User: The target is an EthD domain-containing protein: MLKLVAVWSAPKPEDREAFETAYANVHAPLARALPNLTSLETILVAEGLEGAEAGAYRFAIMTWPDKAALERDEQTPEWLALRADAGGMIERFGVTLVSSIGHDG
The starting binder is a nanobody: EVQLVESGGGVVQPGGSLRLSCAASGFTISTSITAWYRQAAGIERELIASIYGNGLLDYVDSVKGRFTISRDNSENTMYLQMNSLRAEDTGLYYCARFDFEARGYAYWGQGTLVTVSS

Predicted starting complex, target first:
Amino acid sequence: MLKLVAVWSAPKPEDREAFETAYANVHAPLARALPNLTSLETILVAEGLEGAEAGAYRFAIMTWPDKAALERDEQTPEWLALRADAGGMIERFGVTLVSSIGHDG
Amino acid sequence: EVQLVESGGGVVQPGGSLRLSCAASGFTISTSITAWYRQAAGIERELIASIYGNGLLDYVDSVKGRFTISRDNSENTMYLQMNSLRAEDTGLYYCARFDFEARGYAYWGQGTLVTVSS
């Protein structure tokens, strides 16, 4: 299985409700709409391990059967919309998003 | 014309069950992103369950294991089976369709009322 792991930094505290609304009602649906995607896991970070500072605000883990399936999705209007929405959220909320592609380990 | 019509709401005791229906017209439900939202008095609508053209489902934690979203493509209808109902499930239930061009849920039904009370 091929995986994409996306890591979001925290928006300002006063913006978190708005971020969560946009994420739940727009961003996550766009991601789940990808034709060849087999799963999306979304994680809202609660705390750092053993009292440490948390390193991130949200994770998303997207799974495809293989790299060819991801490459087909990269050619879809759904992918373009997802990437545009990610850019809009970065700009609106002043957050970072780092995405990495890997395999089952 | 895109239309969504909810039905199946009513009054039920705690622990009871209801099945909501969302009849769709003007679009094909099997290839669409559709969802159930609920609105309790005094708060904004919240997304509670969604179903996607690729077969993926999503639920908020408060309904997982109790509610099941499904669809019947031959009837162009989405359902919400609600089991183990609680007082906090009381509210107005809407079905909605995601509009890719608008990048959001842009088509809504009128809502069906669910009241959970003894």
Where do they meet?

Advisor: Mainly on the target's helices around Pro29 and Ala81, and the loop at Leu34. The binder's CDR2 loop gathers around target Arg32, while its CDR3 spans both helices. Binder Ile33 rests on target Ala33, and framework Tyr37 hydrogen-bonds to target Asn25. Numbering is sequential along each chain, with no antibody scheme. All structures and effects here are predicted; none is measured.

User: Take the best design so far as the baseline. Binder Asn54 hydrogen-bonds to the backbone of target Arg32 and Leu34, and binder Asp58 forms a salt bridge with Arg32. Does N54G + D58W reduce the binder's hold?

Advisor: Yes, the predicted hold is reduced. The mutant cannot be placed reliably on the target. Both polar side chains are gone, but their effects cannot be separated here.

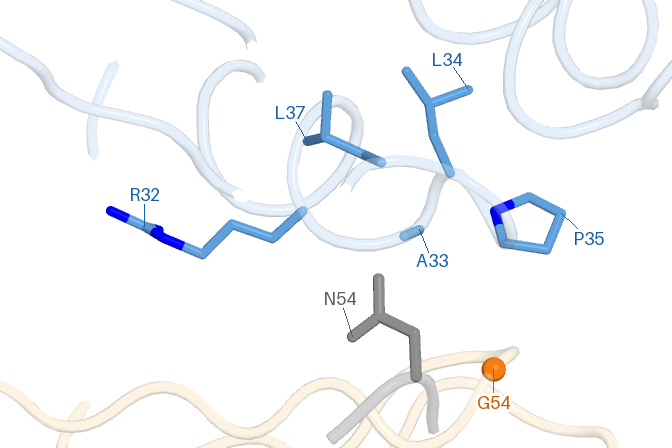
N54G, with the old residue in gray, the new in orange, and target Arg32, Leu34 and Pro35 in blue. Here and below, any dashes link polar atoms that lie close in one sampled model; some don't hold up in repeat predictions, and the text doesn't count them.

User: In CDR3, Tyr105 grazes target Asn25 and Pro29. In what direction, if any, would Y105H move binding?

Advisor: Downward, in the prediction, with no dependable contacts to inspect. A smaller, more polar ring may be a poorer partner for the nonpolar Pro29.

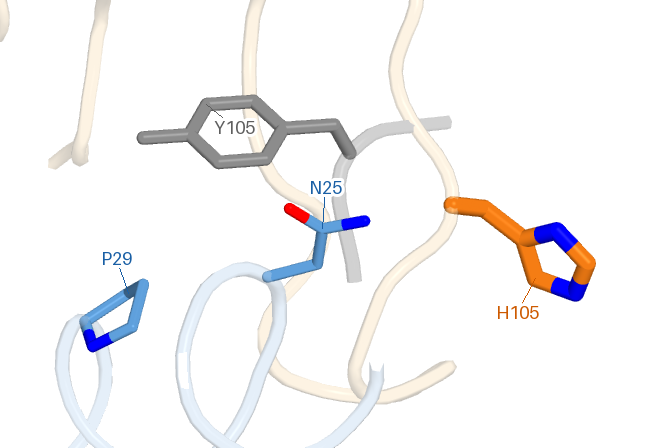
Y105H beside target Asn25 and Pro29.

User: Tell me if N54G alone, at the residue bonded to the target's backbone, compromises binding.

Advisor: Yes, predicted binding is compromised, and the placement is uncertain. Glycine has no side-chain amide to make those hydrogen bonds, which probably explains the loss.

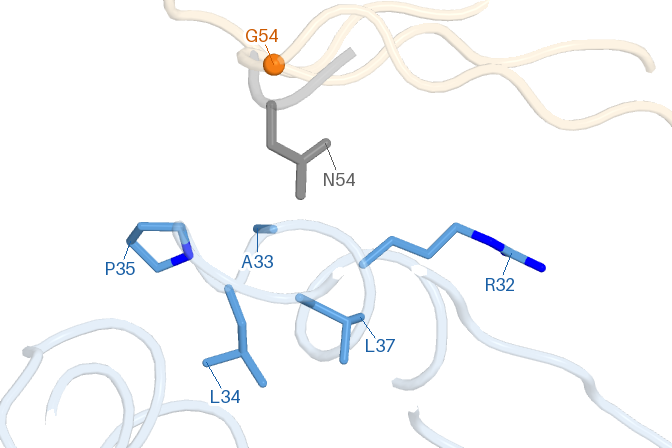
N54G laid onto the baseline's pose, near target Arg32 and Leu34.

User: Binder Asp58 pairs with target Arg32, and CDR3's Phe98 lies against target Pro29 and Leu30. How does D58E + F98Y affect the thermodynamic favorability of binding?

Advisor: It is computed to go down, and no clear binding position emerges. The longer acid may fit poorly, or the added hydroxyl may be unwelcome on a nonpolar patch.

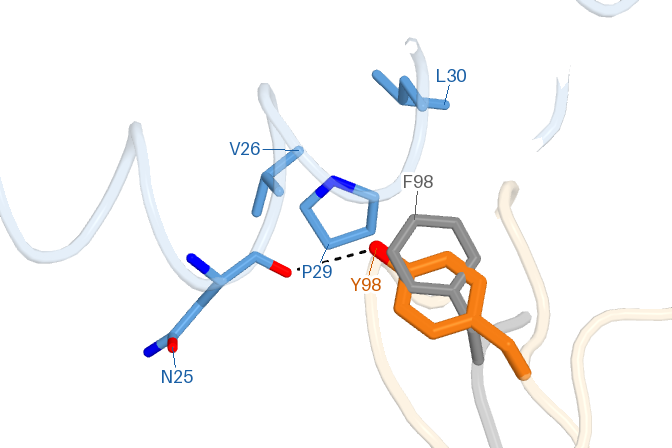
F98Y with target Val26, Pro29 and Leu30.

User: CDR2's Tyr52 covers target Pro29, Arg32 and Ala33. What's Y52I likely to do to binding?

Advisor: It is expected to diminish it. The new contacts are unresolved, but a short, branched isoleucine probably cannot cover the helix as a broad ring does.

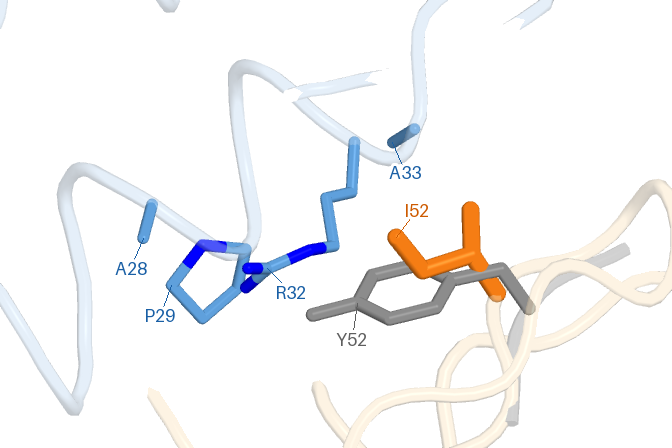
Y52I overlaid on the baseline's pose, by target Pro29, Arg32 and Ala33.

User: CDR3's Gly104 brushes target Asn25 and Val26. Does G104W loosen the hold?

Advisor: Yes, the modelled hold loosens, leaving the arrangement in doubt. There may be no room for tryptophan, or the loop may need a backbone shape that glycine adopts easily.

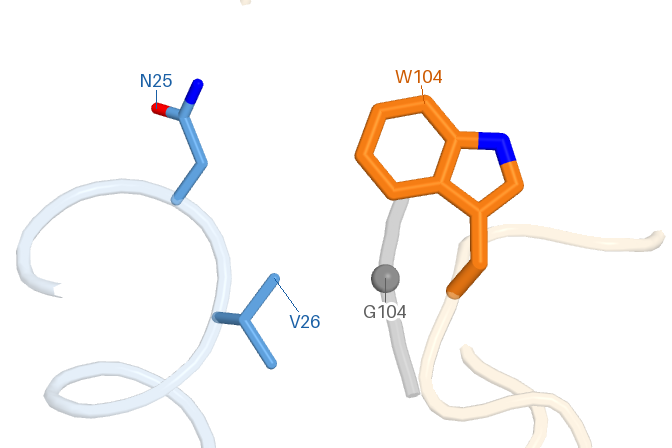
G104W next to target Asn25 and Val26.

User: CDR3's Phe100 sits against target Leu30, Pro77, Glu78 and Ala81. Which way, if any, would F100L move binding?

Advisor: Upward, by prediction, so this mutant becomes the baseline. Leu100 keeps Pro77, Glu78 and Ala81 but gives up Leu30. Elsewhere, binder Asn54 gains contact with target Pro35, and binder Leu56 leaves target Ser39. A smaller hydrophobic side chain may fit this helix better and let the binder settle differently.

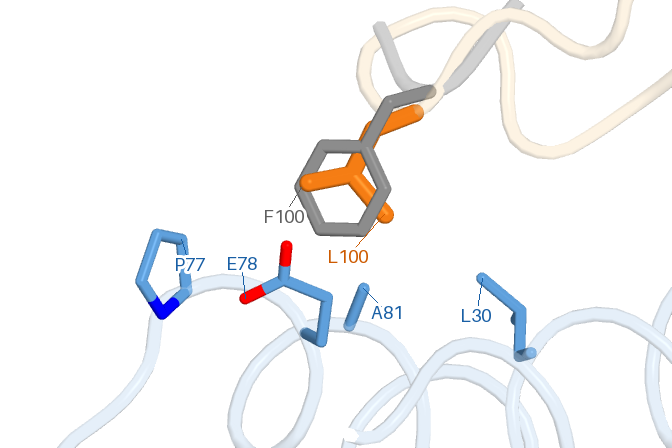
F100L among target Leu30, Pro77, Glu78 and Ala81.

User: Tell me if N54V + L100M compromises binding, given binder Asn54's backbone bonds and Leu100's seat on target Pro77, Glu78 and Ala81.

Advisor: Yes, predicted binding is severely compromised, with no trustworthy structure. Valine lacks the amide and methionine is more flexible than leucine, so either could contribute.

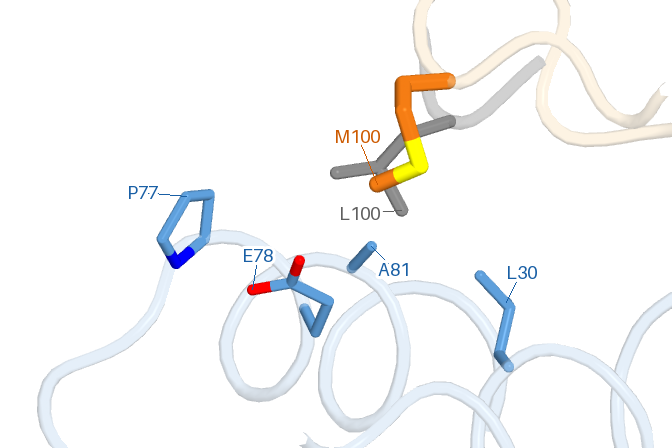
L100M laid onto the baseline's pose, near target Pro77, Glu78 and Ala81.

User: Binder Gly104 now skims only target Val26. How does G104W affect the favorability of binding on this baseline?

Advisor: It drops steeply in the prediction, and the placement is again unclear. Tryptophan fares badly with either residue at binder position 100, suggesting a local problem.

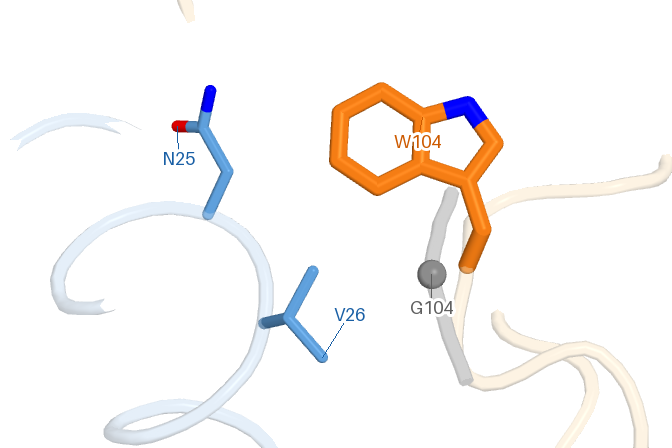
G104W with target Asn25 and Val26.

User: Binder Asn54 holds the target's backbone beside Pro35, and binder Asp58 pairs with target Arg32. What's N54Y + D58Q likely to do?

Advisor: It is predicted to diminish binding greatly, and the contacts cannot be read reliably. A bulky ring replaces a compact amide and a charge disappears, but neither edit is isolated.

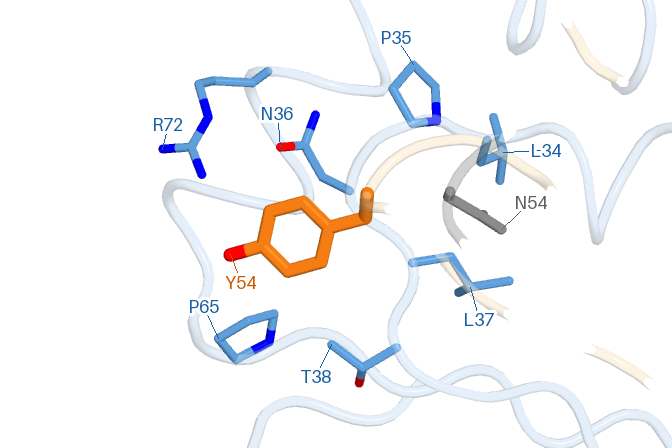
N54Y near target Leu34, Pro35, Asn36 and Leu37.

User: Binder Asp58 still meets target Arg32, and binder Tyr105 lightly touches target Asn25 and Pro29. Does D58E + Y105F reduce the hold?

Advisor: Yes, the computed hold is much reduced, with no settled pose. Both mutants carrying Glu58 lose ground, which casts suspicion on the longer acid without proving it responsible.

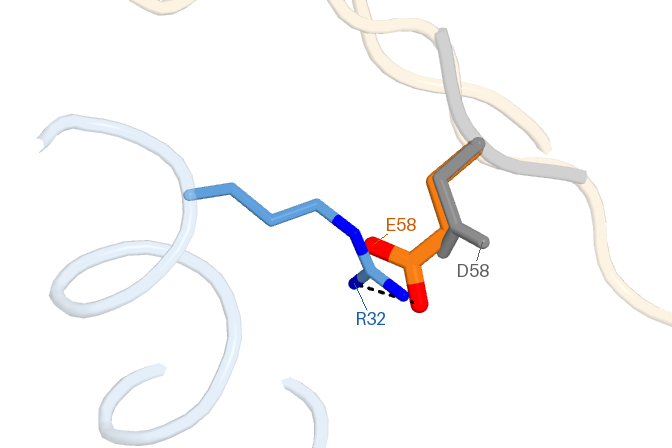
D58E beside target Arg32.

User: In what direction would G104P, at the glycine skimming target Val26, move binding?

Advisor: Sharply downward, as modelled, and the binder's position is uncertain. With proline and tryptophan both disfavored, the loop probably needs glycine's small size or backbone freedom.

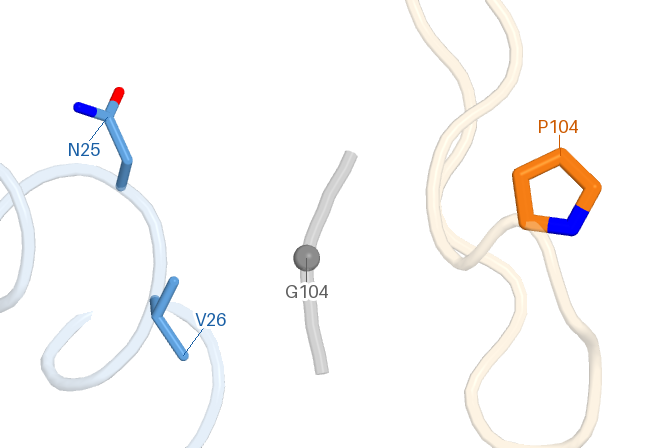
G104P superimposed on the baseline's pose, by target Asn25 and Val26.

User: Tell me if N54V alone, where the binder meets target Arg32, Leu34 and Pro35, compromises binding.

Advisor: Yes, predicted binding suffers heavily even without L100M, and no reliable complex emerges. Valine is close to asparagine in size, yet like glycine it offers no side-chain hydrogen bonds, so the amide seems to be what matters.

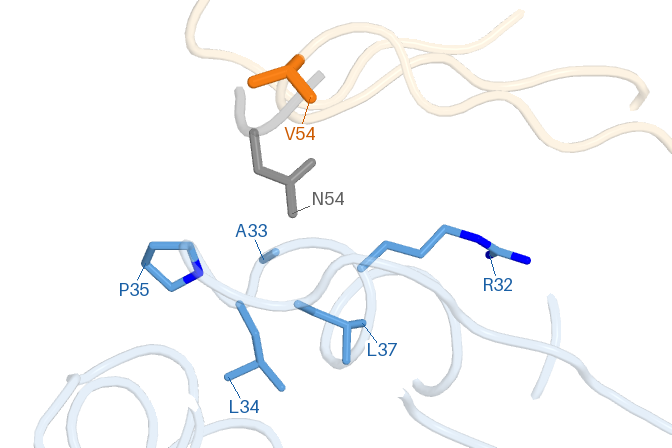
N54V with target Arg32, Leu34 and Pro35.

User: How does D58P, at the salt bridge to target Arg32, affect the favorability of binding?

Advisor: It is computed to fall a long way, with the contacts unresolved. Proline removes the charge, but it also restricts the backbone and may distort the strand leaving CDR2.

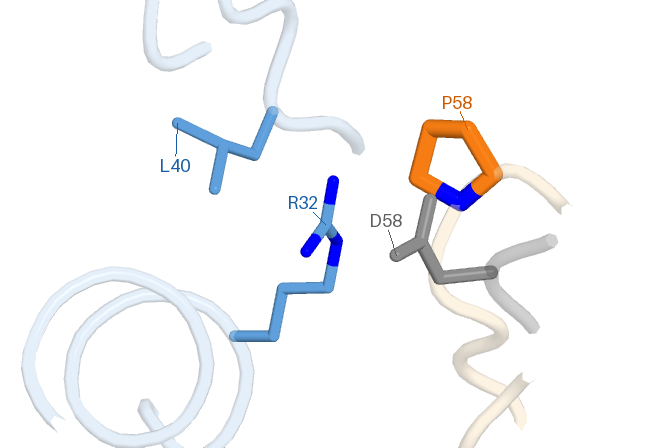
D58P laid onto the baseline's pose, near target Arg32 and Leu40.

User: CDR3's Ala102 makes no lasting contact with the target. What's A102R likely to do?

Advisor: It is expected to enhance binding, and it joins F100L in the baseline. Arg102 makes no consistent contact either, although its neighbor Arg103 now reaches target Ala84. The effect may be indirect; the contacts do not really explain it.

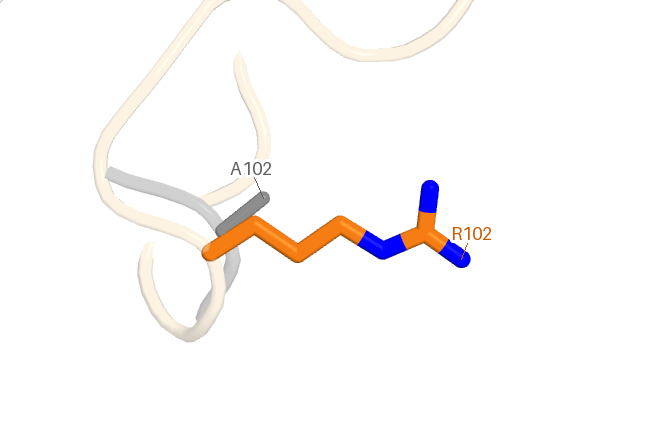
A102R, with no target residue close enough to be drawn.

User: Does D58W alone, replacing the aspartate paired with target Arg32, reduce the hold?

Advisor: No, the predicted hold becomes firmer, and Trp58 enters the baseline. It lies against Arg32 with no salt bridge, so that charge pair is dispensable here. Aromatic faces suit arginine's flat, charged group, which may be the reason. The loss with N54G + D58W may therefore reflect N54G, though the baseline differs.

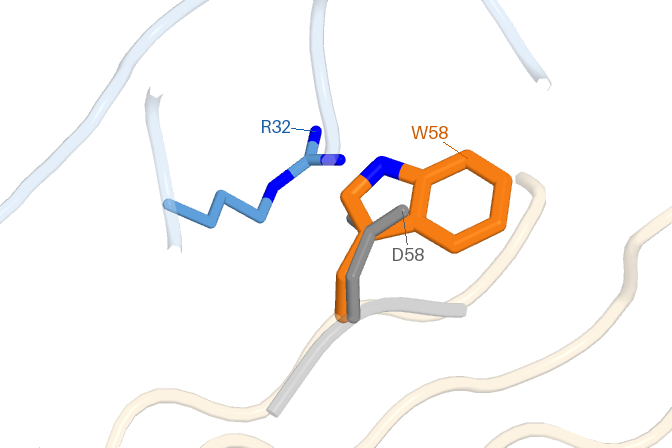
D58W beside target Arg32.

User: Binder Trp58 rests on target Arg32, while binder Tyr105 grazes target Asn25 and Pro29. Which way would W58Y + Y105F move binding?

Advisor: Upward, in the prediction, and both edits are carried forward. Tyr58 keeps a ring on Arg32, and Phe105 now sits against Pro29, perhaps helped by losing the hydroxyl. Neither edit can take sole credit, but Y105F is tolerated here, adding to the doubt about Glu58.

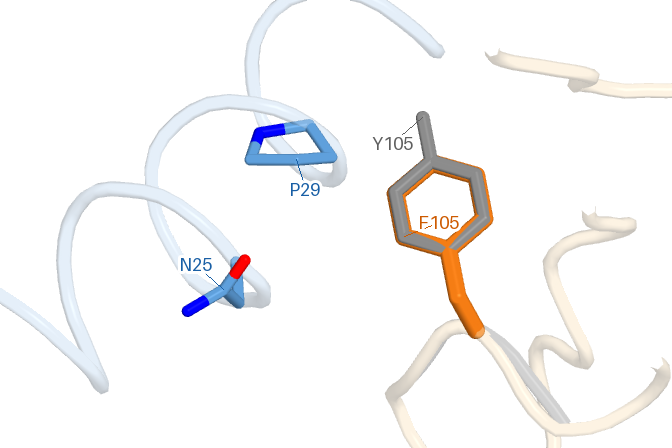
Y105F with target Asn25 and Pro29.

User: CDR3's Arg103 now lies along target Leu30, Ala81, Ala84 and Asp85, forming a salt bridge with Asp85. Tell me if R103P compromises binding.

Advisor: Yes, predicted binding is badly compromised. Pro103 still touches Ala81 and Asp85 but loses Leu30, Ala84 and the salt bridge. Binder Leu100 and Phe105 also leave target Pro77 and Pro29, respectively. Binder Tyr37 shifts its hydrogen bond to the backbone of target Asn25, the backbone of binder Arg45 bonds to Asn25, and binder Tyr52 picks up target Ala33. These gains apparently cannot replace arginine's reach and charge, and proline may also bend the loop.

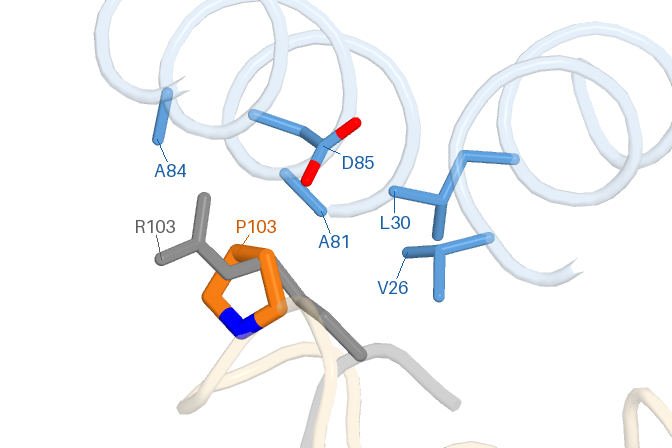
R103P among target Leu30, Ala81, Ala84 and Asp85.

User: Which design is best overall?

Advisor: The one carrying D58Y + F100L + A102R + Y105F. It is predicted to bind far better than the start, with a confidently modelled interface.
Its sequence is: EVQLVESGGGVVQPGGSLRLSCAASGFTISTSITAWYRQAAGIERELIASIYGNGLLYYVDSVKGRFTISRDNSENTMYLQMNSLRAEDTGLYYCARFDLERRGFAYWGQGTLVTVSS

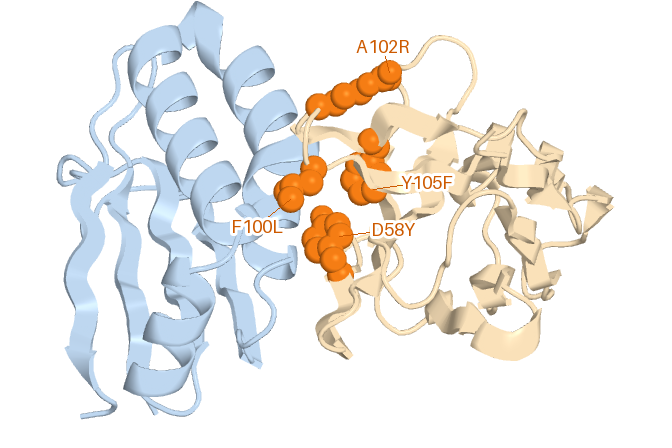
The final complex, with the target pale blue, the binder pale orange and the side chains that differ from the start as orange spheres.

User: What does this target want from a binder?

Advisor: In CDR2, the predictions favor aromatic rings at 52 and 58 against target Arg32, and the Asn54 amide on the backbone of target Arg32 and Leu34. In CDR3, they favor nonpolar rings at 98 and 105 over target Pro29, leucine at 100 against target Pro77, Glu78 and Ala81, and a long, positive Arg103 reaching target Asp85. Glycine is preferred at 104, and Arg102 helps for unclear reasons. Binder Ile33, Tyr37 and Leu56 also make contact but are never varied.

The predictions argue against proline at binder positions 58, 103 or 104, tryptophan at 104, isoleucine at 52, histidine at 105, and losing the amide at 54. Glu58, Gln58, Tyr98 and Met100 appear only in unfavorable pairs of edits, so the case against them is less certain.